# Mutating a nanobody against a Halococcus Hth domain-containing protein

The target is the Hth domain-containing protein from Halococcus thailandensis.

Target sequence: MNDERDEQSGRFKQKYDPEQILEAVREEDGGATASEVADRLDAPRRSIHTRLSQLHEHGRLGKRDVGPSVLWTVADTEER

Starting nanobody, numbered sequentially along the chain: QVQLQESGGGLVQAGGSLRLSCAVSGSTSNIRATDWYRQAPGKQRELVASLSKTGGPLYADSVKGRFTITRDNAKNTVYLQMNSLKPEDTAVYYCHALQLPEGSPFIYDQYWGQGTQVTVSS

Modelled complex:
């Protein structure tokens, strides 16, 4: 019963870095699905989806529905 | 307009602590997030910590467990408590804010402070 704790504590911390997730989204032209980000970062899709949702709540990502999928994009910003 | 003023940077020995402050002033309605970034010489600016209006904090993996971002709403100030500092934390630290204007909900305005230097010696 320790397998999920070991995976979560060690590998998920590295794969949850906000800048790595944002960079993975940028690498996908026109935006990224959670599956594409998870594949790029070699991380569980559900964990990646949770982090994408958190980044969206912090204003770092936009999202839109494209057919059956959610497409994540780096939020548009203007420097002032 | 939002103005951001950092303070609290300085020279500290490895293992030490510093607290950075970011005073937030001006037209502060609809701020979605207030953040700390840092930029070390020769490196890209990177997110260190973020506080959203309604959610919990976000941290870069390199600082999680050592740094804490908090807000004092009465003082309109965001803090970064930095503990167990390492030479790798040496950088200019910038306060940053994202604001979603009321009449234009699709493009965030970004605001940056002037930066404060943190130097961690071994």

All structures and binding effects described here are computed predictions, not measurements.

## Trial 1

With p.Gly55Met/p.Gly56Asn in CDR2 and p.Leu98Phe in CDR3, predicted affinity decreases sharply relative to the starting nanobody, which remains the parent. In that parent, the backbones of Gly55 and Gly56 hydrogen-bond to target Glu57 and His58, respectively, and Leu98 rests against target Gly59. The variant cannot be placed reliably on the target. All three residues grow, so crowding is a plausible cause.

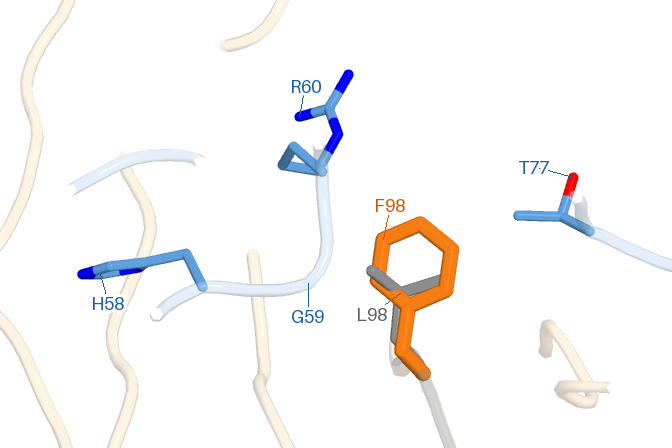
The p.Leu98Phe mutation overlaid on the parent's pose, with the old side chain gray, the new one orange, and target His58, Gly59, Arg60 and Thr77 blue. In every panel, a dashed line is a polar contact in that particular model; the text goes by what most predictions agree on, which may be fewer bonds.

## Trial 2

The p.Ser52Thr/p.Tyr111Phe variant is predicted to bind much more weakly than the parent. Ser52 in CDR2 lies against target Glu57 and His58, while Tyr111 in CDR3 meets target Arg80. The mutations only add a methyl group and remove a hydroxyl, yet no dependable binding mode emerges. Threonine's branch may fit poorly against the target helix, although either mutation could be responsible.

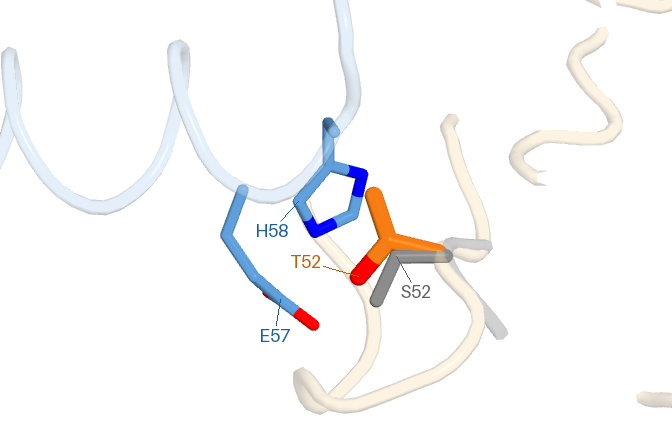
The p.Ser52Thr mutation on the parent's pose, beside target Glu57 and His58.

## Trial 3

Under p.Ser52Tyr/p.Leu58Val, both in CDR2, the modelled interface deteriorates severely. The parent's Leu58 covers target Gln54, Leu55 and His58, and its Ser52 touches the same histidine. Valine has less reach than leucine, whereas tyrosine needs far more room than serine. Either mismatch could explain why the variant's position is uncertain.

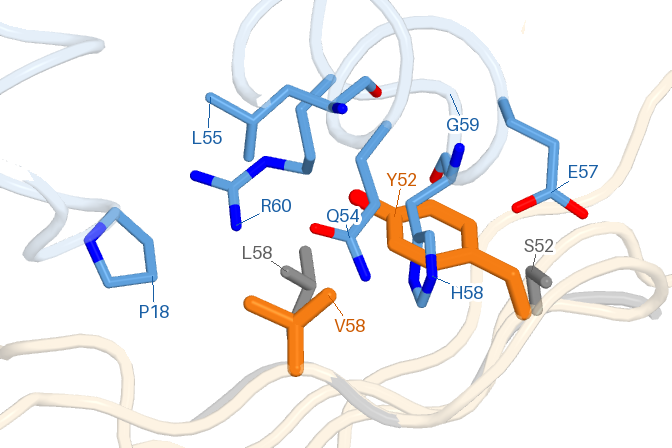
Mutations p.Leu58Val/p.Ser52Tyr superimposed on the parent's pose, near target Gln54, Leu55, Glu57 and His58.

## Trial 4

Combining p.Gly55Ala/p.Pro57Ile/p.Phe106Tyr greatly decreases predicted affinity. In the parent, Pro57 only grazes target Gln54 and His58, and Phe106 in CDR3 brushes target Asp76, while Gly55 makes a backbone hydrogen bond to target Glu57. No trustworthy complex results. Because glycine and proline have unusual backbone preferences, replacing them may reshape CDR2.

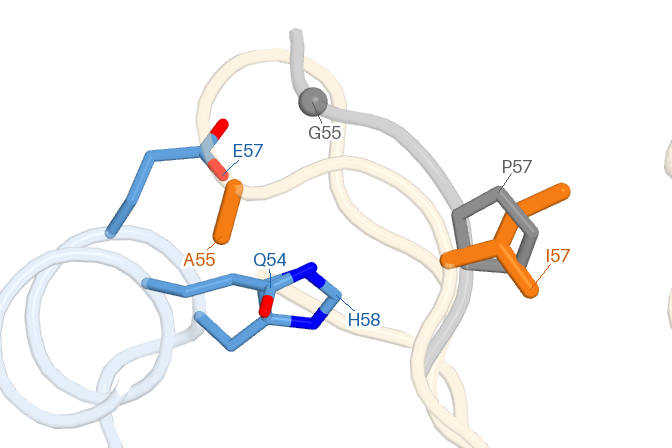
Mutations p.Gly55Ala/p.Pro57Ile on the parent's pose, with target Gln54, Glu57 and His58.

## Trial 5

The CDR2 pair p.Ser50Thr/p.Leu58Gln is predicted to bind far more weakly. The parent's Ser50 hydrogen-bonds to target His58, against which its Leu58 also lies. Threonine keeps the hydroxyl but adds bulk beside it, and glutamine puts a polar amide in place of a nonpolar surface. Either might disturb the fit around the histidine, though the variant's contacts cannot be assigned.

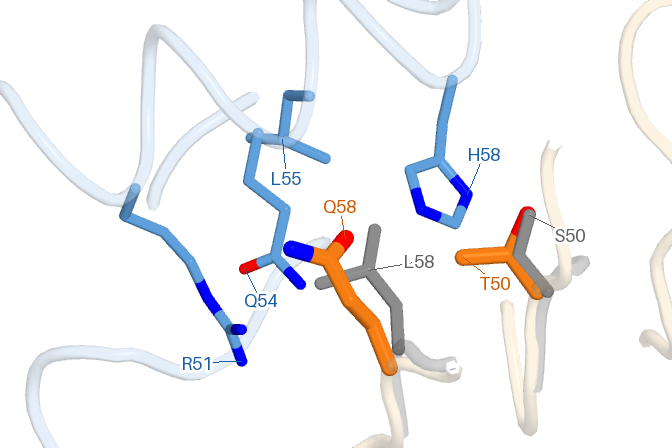
Mutations p.Leu58Gln/p.Ser50Thr laid over the parent's pose, by target Arg51, Gln54, Leu55 and His58.

## Trial 6

With p.Ser50Met/p.Ser52Phe, the modelled interface deteriorates badly. Both binder serines sit against target His58, and methionine lacks the hydroxyl with which Ser50 bonds to it. The variant finds no convincing orientation, suggesting that large hydrophobic groups are hard to accommodate here.

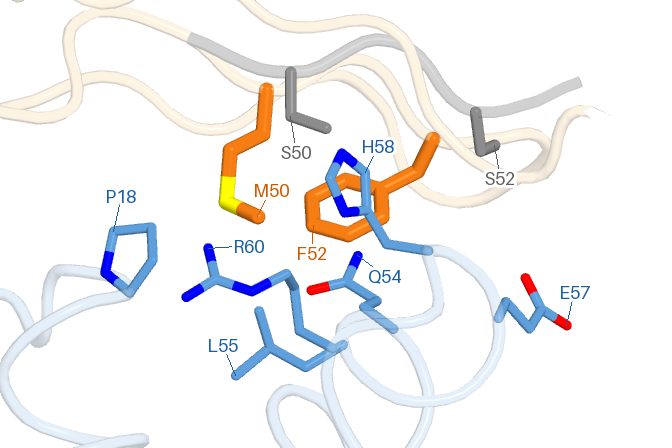
Mutations p.Ser50Met/p.Ser52Phe among target Gln54, Leu55, Glu57, His58 and Arg60.

## Trial 7

The CDR2 mutations p.Gly55Thr/p.Leu58Val/p.Tyr59His decrease predicted affinity steeply. The parent's Tyr59 makes only glancing contact with target Pro18 and Arg51, so suspicion falls more readily on the other positions. Threonine may strain the backbone that bonds to target Glu57, and valine may cover less of the target helix. The complex is too uncertain to distinguish these possibilities.

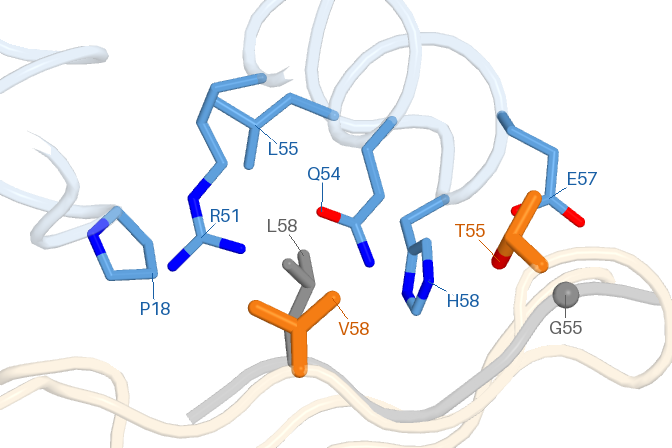
Mutations p.Leu58Val/p.Gly55Thr on the parent's pose, near target Gln54, Leu55, Glu57 and His58.

## Trial 8

A nanobody carrying p.Gly55Tyr/p.Leu98His is predicted to bind much more weakly, and the starting design remains the parent. Histidine brings a polar ring to where binder Leu98 touches target Gly59, and no reliable arrangement is found. Methionine, alanine, threonine and tyrosine at binder position 55 all accompany large losses. This hints at a need for glycine, although none is tested alone.

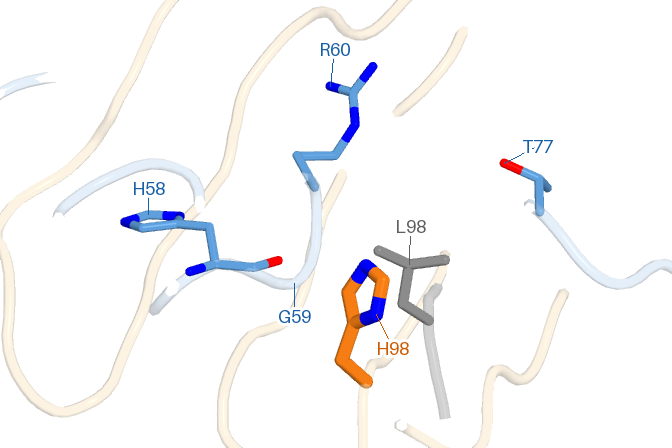
The p.Leu98His mutation beside target His58, Gly59, Arg60 and Thr77.

## Trial 9

With p.Thr54Ser in CDR2 and p.Phe106Asn in CDR3, predicted affinity increases, and the variant becomes the parent. Binder Ser54 keeps threonine's hydrogen bond to target Glu57, and Asn106, like phenylalanine, only skims target Asp76. The backbone bond from binder Gly55 to target Glu57 disappears. These contacts do not explain the gain.

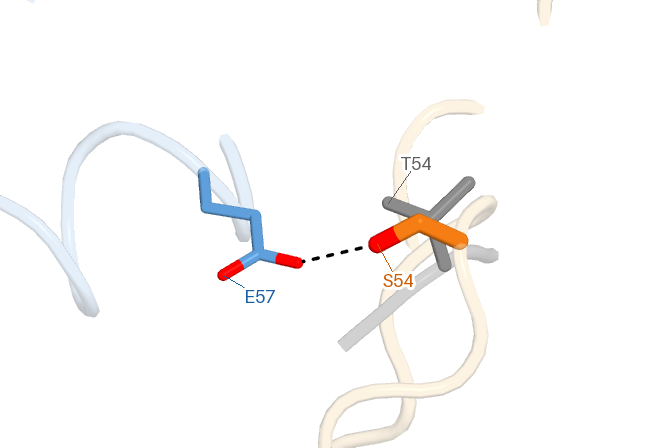
The p.Thr54Ser mutation next to target Glu57.

## Trial 10

Introducing p.Ala33Ser in CDR1 with p.Gly56Ser/p.Pro57Thr in CDR2 improves the modelled interface, and all three are carried forward. Binder Ser33 retains alanine's contact with target His58 and adds a hydrogen bond to its backbone. Binder Ser56 keeps glycine's backbone bond to that histidine, while its new side chain touches and hydrogen-bonds to it too. The backbone of binder Thr57 now bonds to target Gln54, which proline scarcely reaches.

These additions plausibly outweigh the packing lost between binder Ser50 and target His58, and between binder Leu58 and target Pro18. No single mutation can be credited.

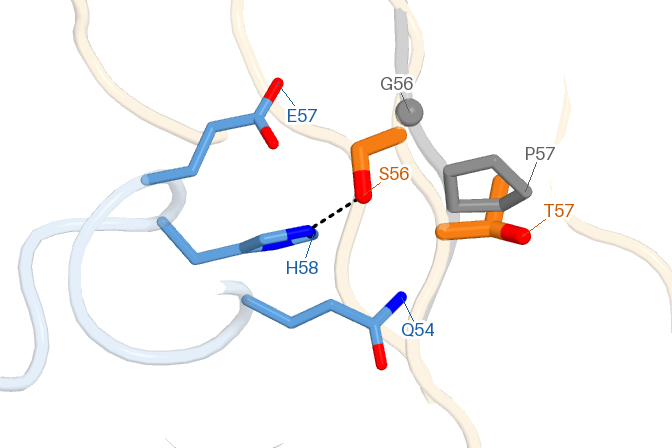
Mutations p.Gly56Ser/p.Pro57Thr with target Gln54, Glu57 and His58.

## Trial 11

The p.Arg32Ser/p.Ser52Glu/p.Tyr59Gln variant is predicted to bind far more weakly than the new parent. There, Arg32 in CDR1 hydrogen-bonds to the backbone of target His56 and Glu57, Ser52 bonds to target Glu57, and Tyr59 is peripheral. Arginine suits the exposed carbonyls at a helix end, which serine probably cannot reach. Glutamate may also repel target Glu57. The variant has no well-defined placement in which to check either idea.

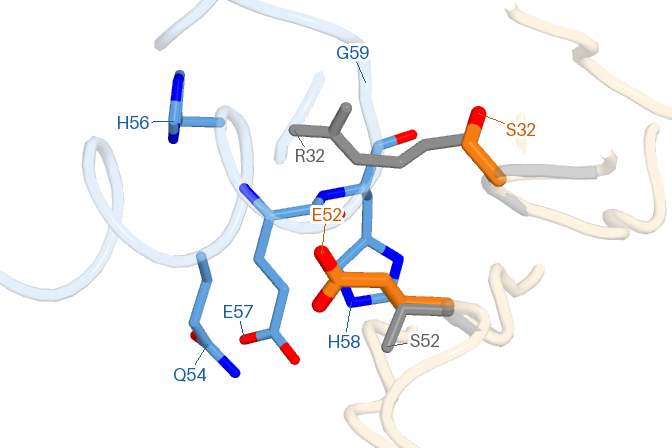
Mutations p.Ser52Glu/p.Arg32Ser overlaid on the parent's pose, by target His56, Glu57, His58 and Gly59.

## Trial 12

For p.Ser52Glu/p.Ser56Ile/p.Leu58Tyr, predicted affinity decreases drastically. All three parent residues touch target His58, and all are enlarged. Isoleucine also removes the hydroxyl that bonds to this histidine, while glutamate brings negative charge near target Glu57. Crowding and repulsion could account for the lack of a credible complex.

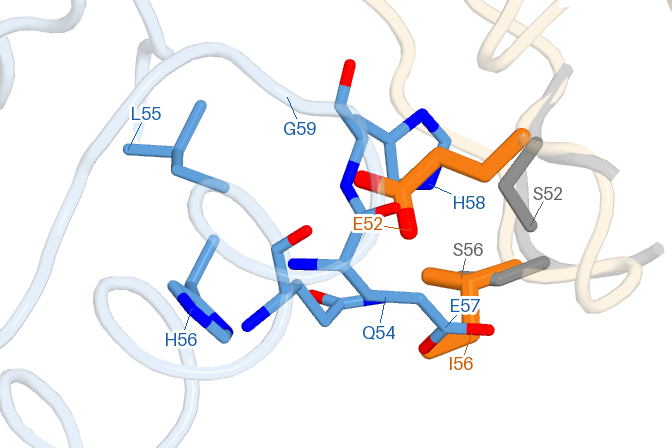
Mutations p.Ser52Glu/p.Ser56Ile on the parent's pose, along target Gln54 through Gly59.

## Trial 13

After p.Asp35Phe/p.Ser50Gly/p.Thr57Ser, the modelled interface deteriorates greatly. In the parent, Asp35 in CDR1 forms a salt bridge with target Arg60, and Ser50 hydrogen-bonds to target His58. Neither replacement can supply those side-chain interactions, and the binding mode becomes uncertain. Binder Thr57 bonds to target Gln54 through its backbone, making that mutation a less obvious cause.

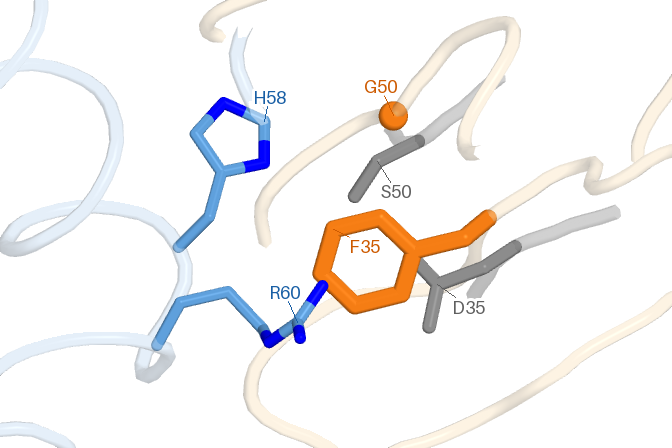
Mutations p.Asp35Phe/p.Ser50Gly beside target His58 and Arg60.

## Trial 14

Pairing p.Ser56Gly/p.Gln110His gives a variant predicted to bind much more weakly. Glycine removes the serine side chain that engages target His58. In the parent's CDR3, Gln110 hydrogen-bonds to target Thr77 and pairs its backbone with those of target Glu78 and Arg80. A more rigid histidine may not reproduce that geometry, but the variant's contacts remain unresolved.

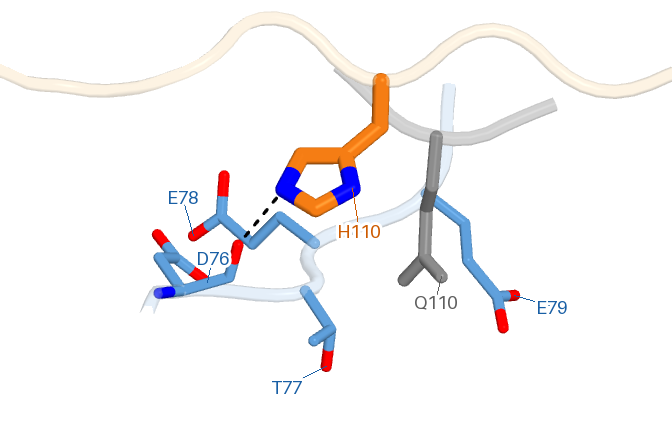
The p.Gln110His mutation alongside target Asp76, Thr77, Glu78 and Glu79.

## Trial 15

With p.Ser56Asn/p.Ile107Thr/p.Asp109Asn, predicted affinity decreases sharply. Binder Asn56 still bonds to target His58 and gains a bond to target Gln54. In CDR3, Thr107 touches target Asp76, Thr77 and Glu78 as isoleucine does, and Asn109 exchanges a salt bridge with target Arg80 for a hydrogen bond. Binder Leu98 loses contact with target Arg60. Reduced nonpolar contact may contribute, but these modest changes do not explain so large a loss.

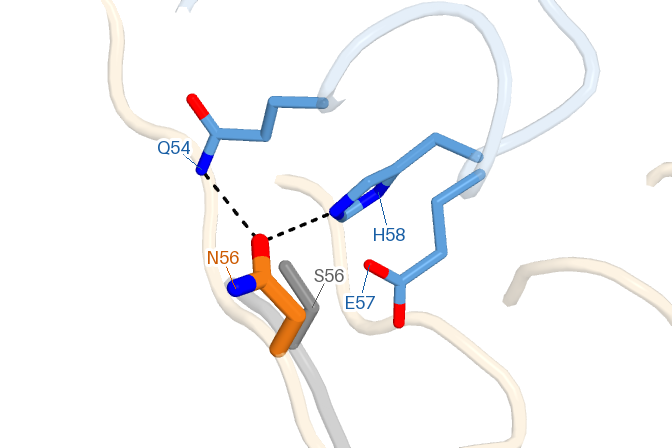
The p.Ser56Asn mutation near target Gln54, Glu57 and His58.

## Trial 16

Under p.Ser33Tyr/p.Ser56Ala/p.Ile107Tyr, the modelled interface deteriorates severely. Both parent serines hydrogen-bond to target His58; alanine has no hydroxyl, and tyrosine holds its own much farther out. The other tyrosine replaces an isoleucine lying along target Asp76 to Glu78. Lost bonds or excess bulk may be why no dependable placement emerges.

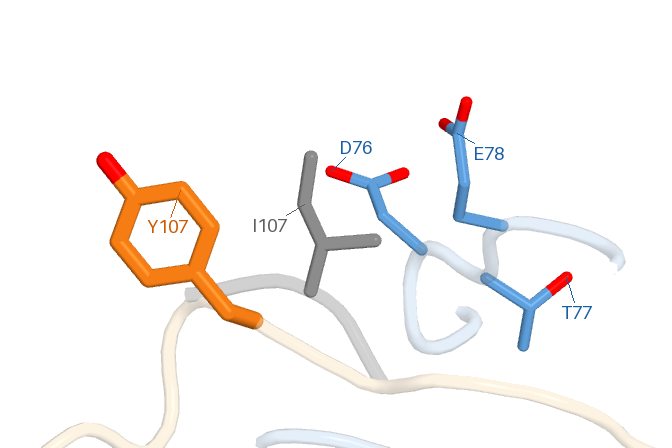
The p.Ile107Tyr mutation superimposed on the parent's pose, with target Asp76, Thr77 and Glu78.

## Trial 17

The combination p.Arg32His/p.Leu58Tyr/p.Tyr108His is predicted to bind far more weakly. Histidine lacks the reach of binder Arg32 toward the target helix end, and tyrosine may overfill the space of binder Leu58. In CDR3, the parent's Tyr108 rests against target Gly59 and Ala75 while pairing its backbone with target Asp76 and Glu78. A smaller ring may span these segments less well, though the variant cannot be positioned with assurance.

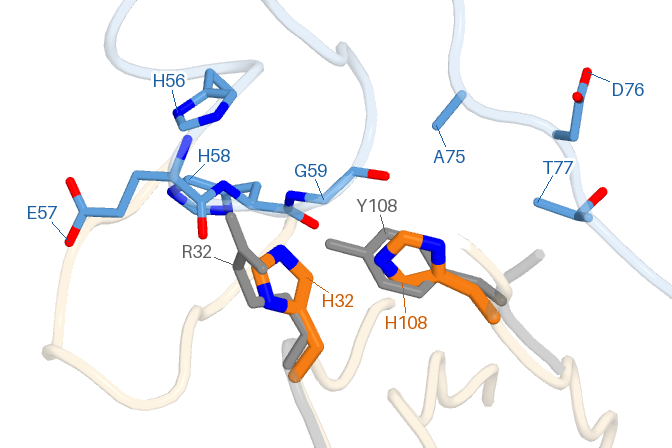
Mutations p.Arg32His/p.Tyr108His on the parent's pose, near target His56, Glu57, Gly59, Ala75 and Asp76.

## Trial 18

With p.Ser54Trp/p.Thr57Ala/p.Asp109Asn, the nanobody is predicted to bind more tightly, and the mutations are kept. Binder Trp54 lies against target Glu57, replacing serine's hydrogen bond with packing. Binder Ala57 preserves the backbone bond to target Gln54, and Asn109 hydrogen-bonds to target Arg80 in place of the salt bridge. Binder Arg32 loses contact with target Gly59.

Tryptophan's broad surface may help, but its effect is not isolated. Since p.Asp109Asn also appears in trial 15, the salt bridge seems dispensable here without its removal necessarily being beneficial.

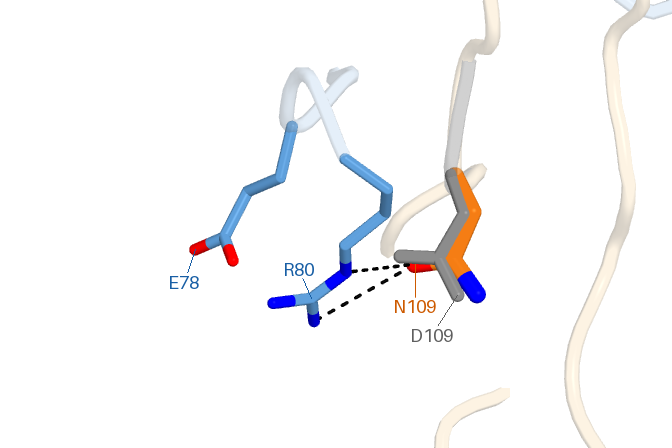
The p.Asp109Asn mutation beside target Glu78 and Arg80.

## The resulting design

The trial 18 variant is the best overall and is predicted to bind far more tightly than the start. It carries p.Ala33Ser/p.Thr54Trp/p.Gly56Ser/p.Pro57Ala/p.Phe106Asn/p.Asp109Asn, accumulated in trials 9, 10 and 18, and its interface is modelled with confidence.

Final sequence: QVQLQESGGGLVQAGGSLRLSCAVSGSTSNIRSTDWYRQAPGKQRELVASLSKWGSALYADSVKGRFTITRDNAKNTVYLQMNSLKPEDTAVYYCHALQLPEGSPNIYNQYWGQGTQVTVSS

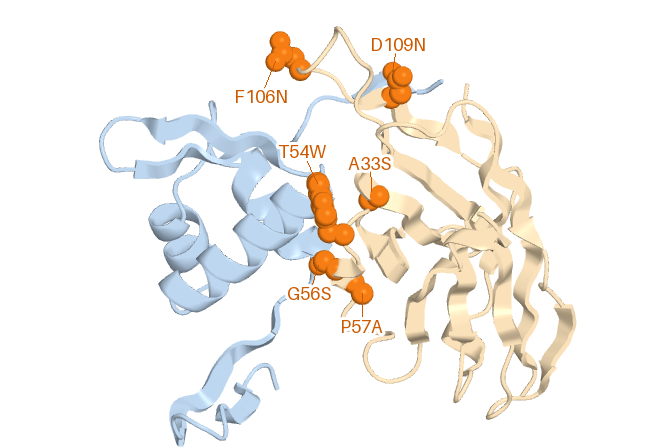
The whole final complex, with the target pale blue, the binder pale orange and side chains that differ from the start as orange spheres.

## What this target wants from a binder

The predictions favor small hydrogen-bonding side chains around target His58: serines at binder positions 33, 50, 52 and 56, with nonpolar Leu58 alongside. Nearby, long, cationic binder Arg32 meets the helix-end backbone, while binder Asp35, Tyr37 and Leu98 offer target Arg60 a countercharge, a hydrogen bond and packing.

Along target Ala75 to Arg80, the models favor backbone pairing through binder Tyr108 and Gln110, supported by the large hydrophobic or aromatic side chains of Ile107, Tyr111 and Trp112. There is some latitude elsewhere in the binder: position 54 accepts serine or tryptophan, position 57 makes its backbone bond with threonine or alanine, and position 109 can be acidic or neutral and polar.

The predictions argue against enlarging binder Ser50 or Ser52, placing an acid beside target Glu57, or replacing binder Arg32, Gly55, Leu58 or Leu98. Each warning rests on combined mutations, but together they suggest that the fit around the target's helix end leaves little room even for conservative changes.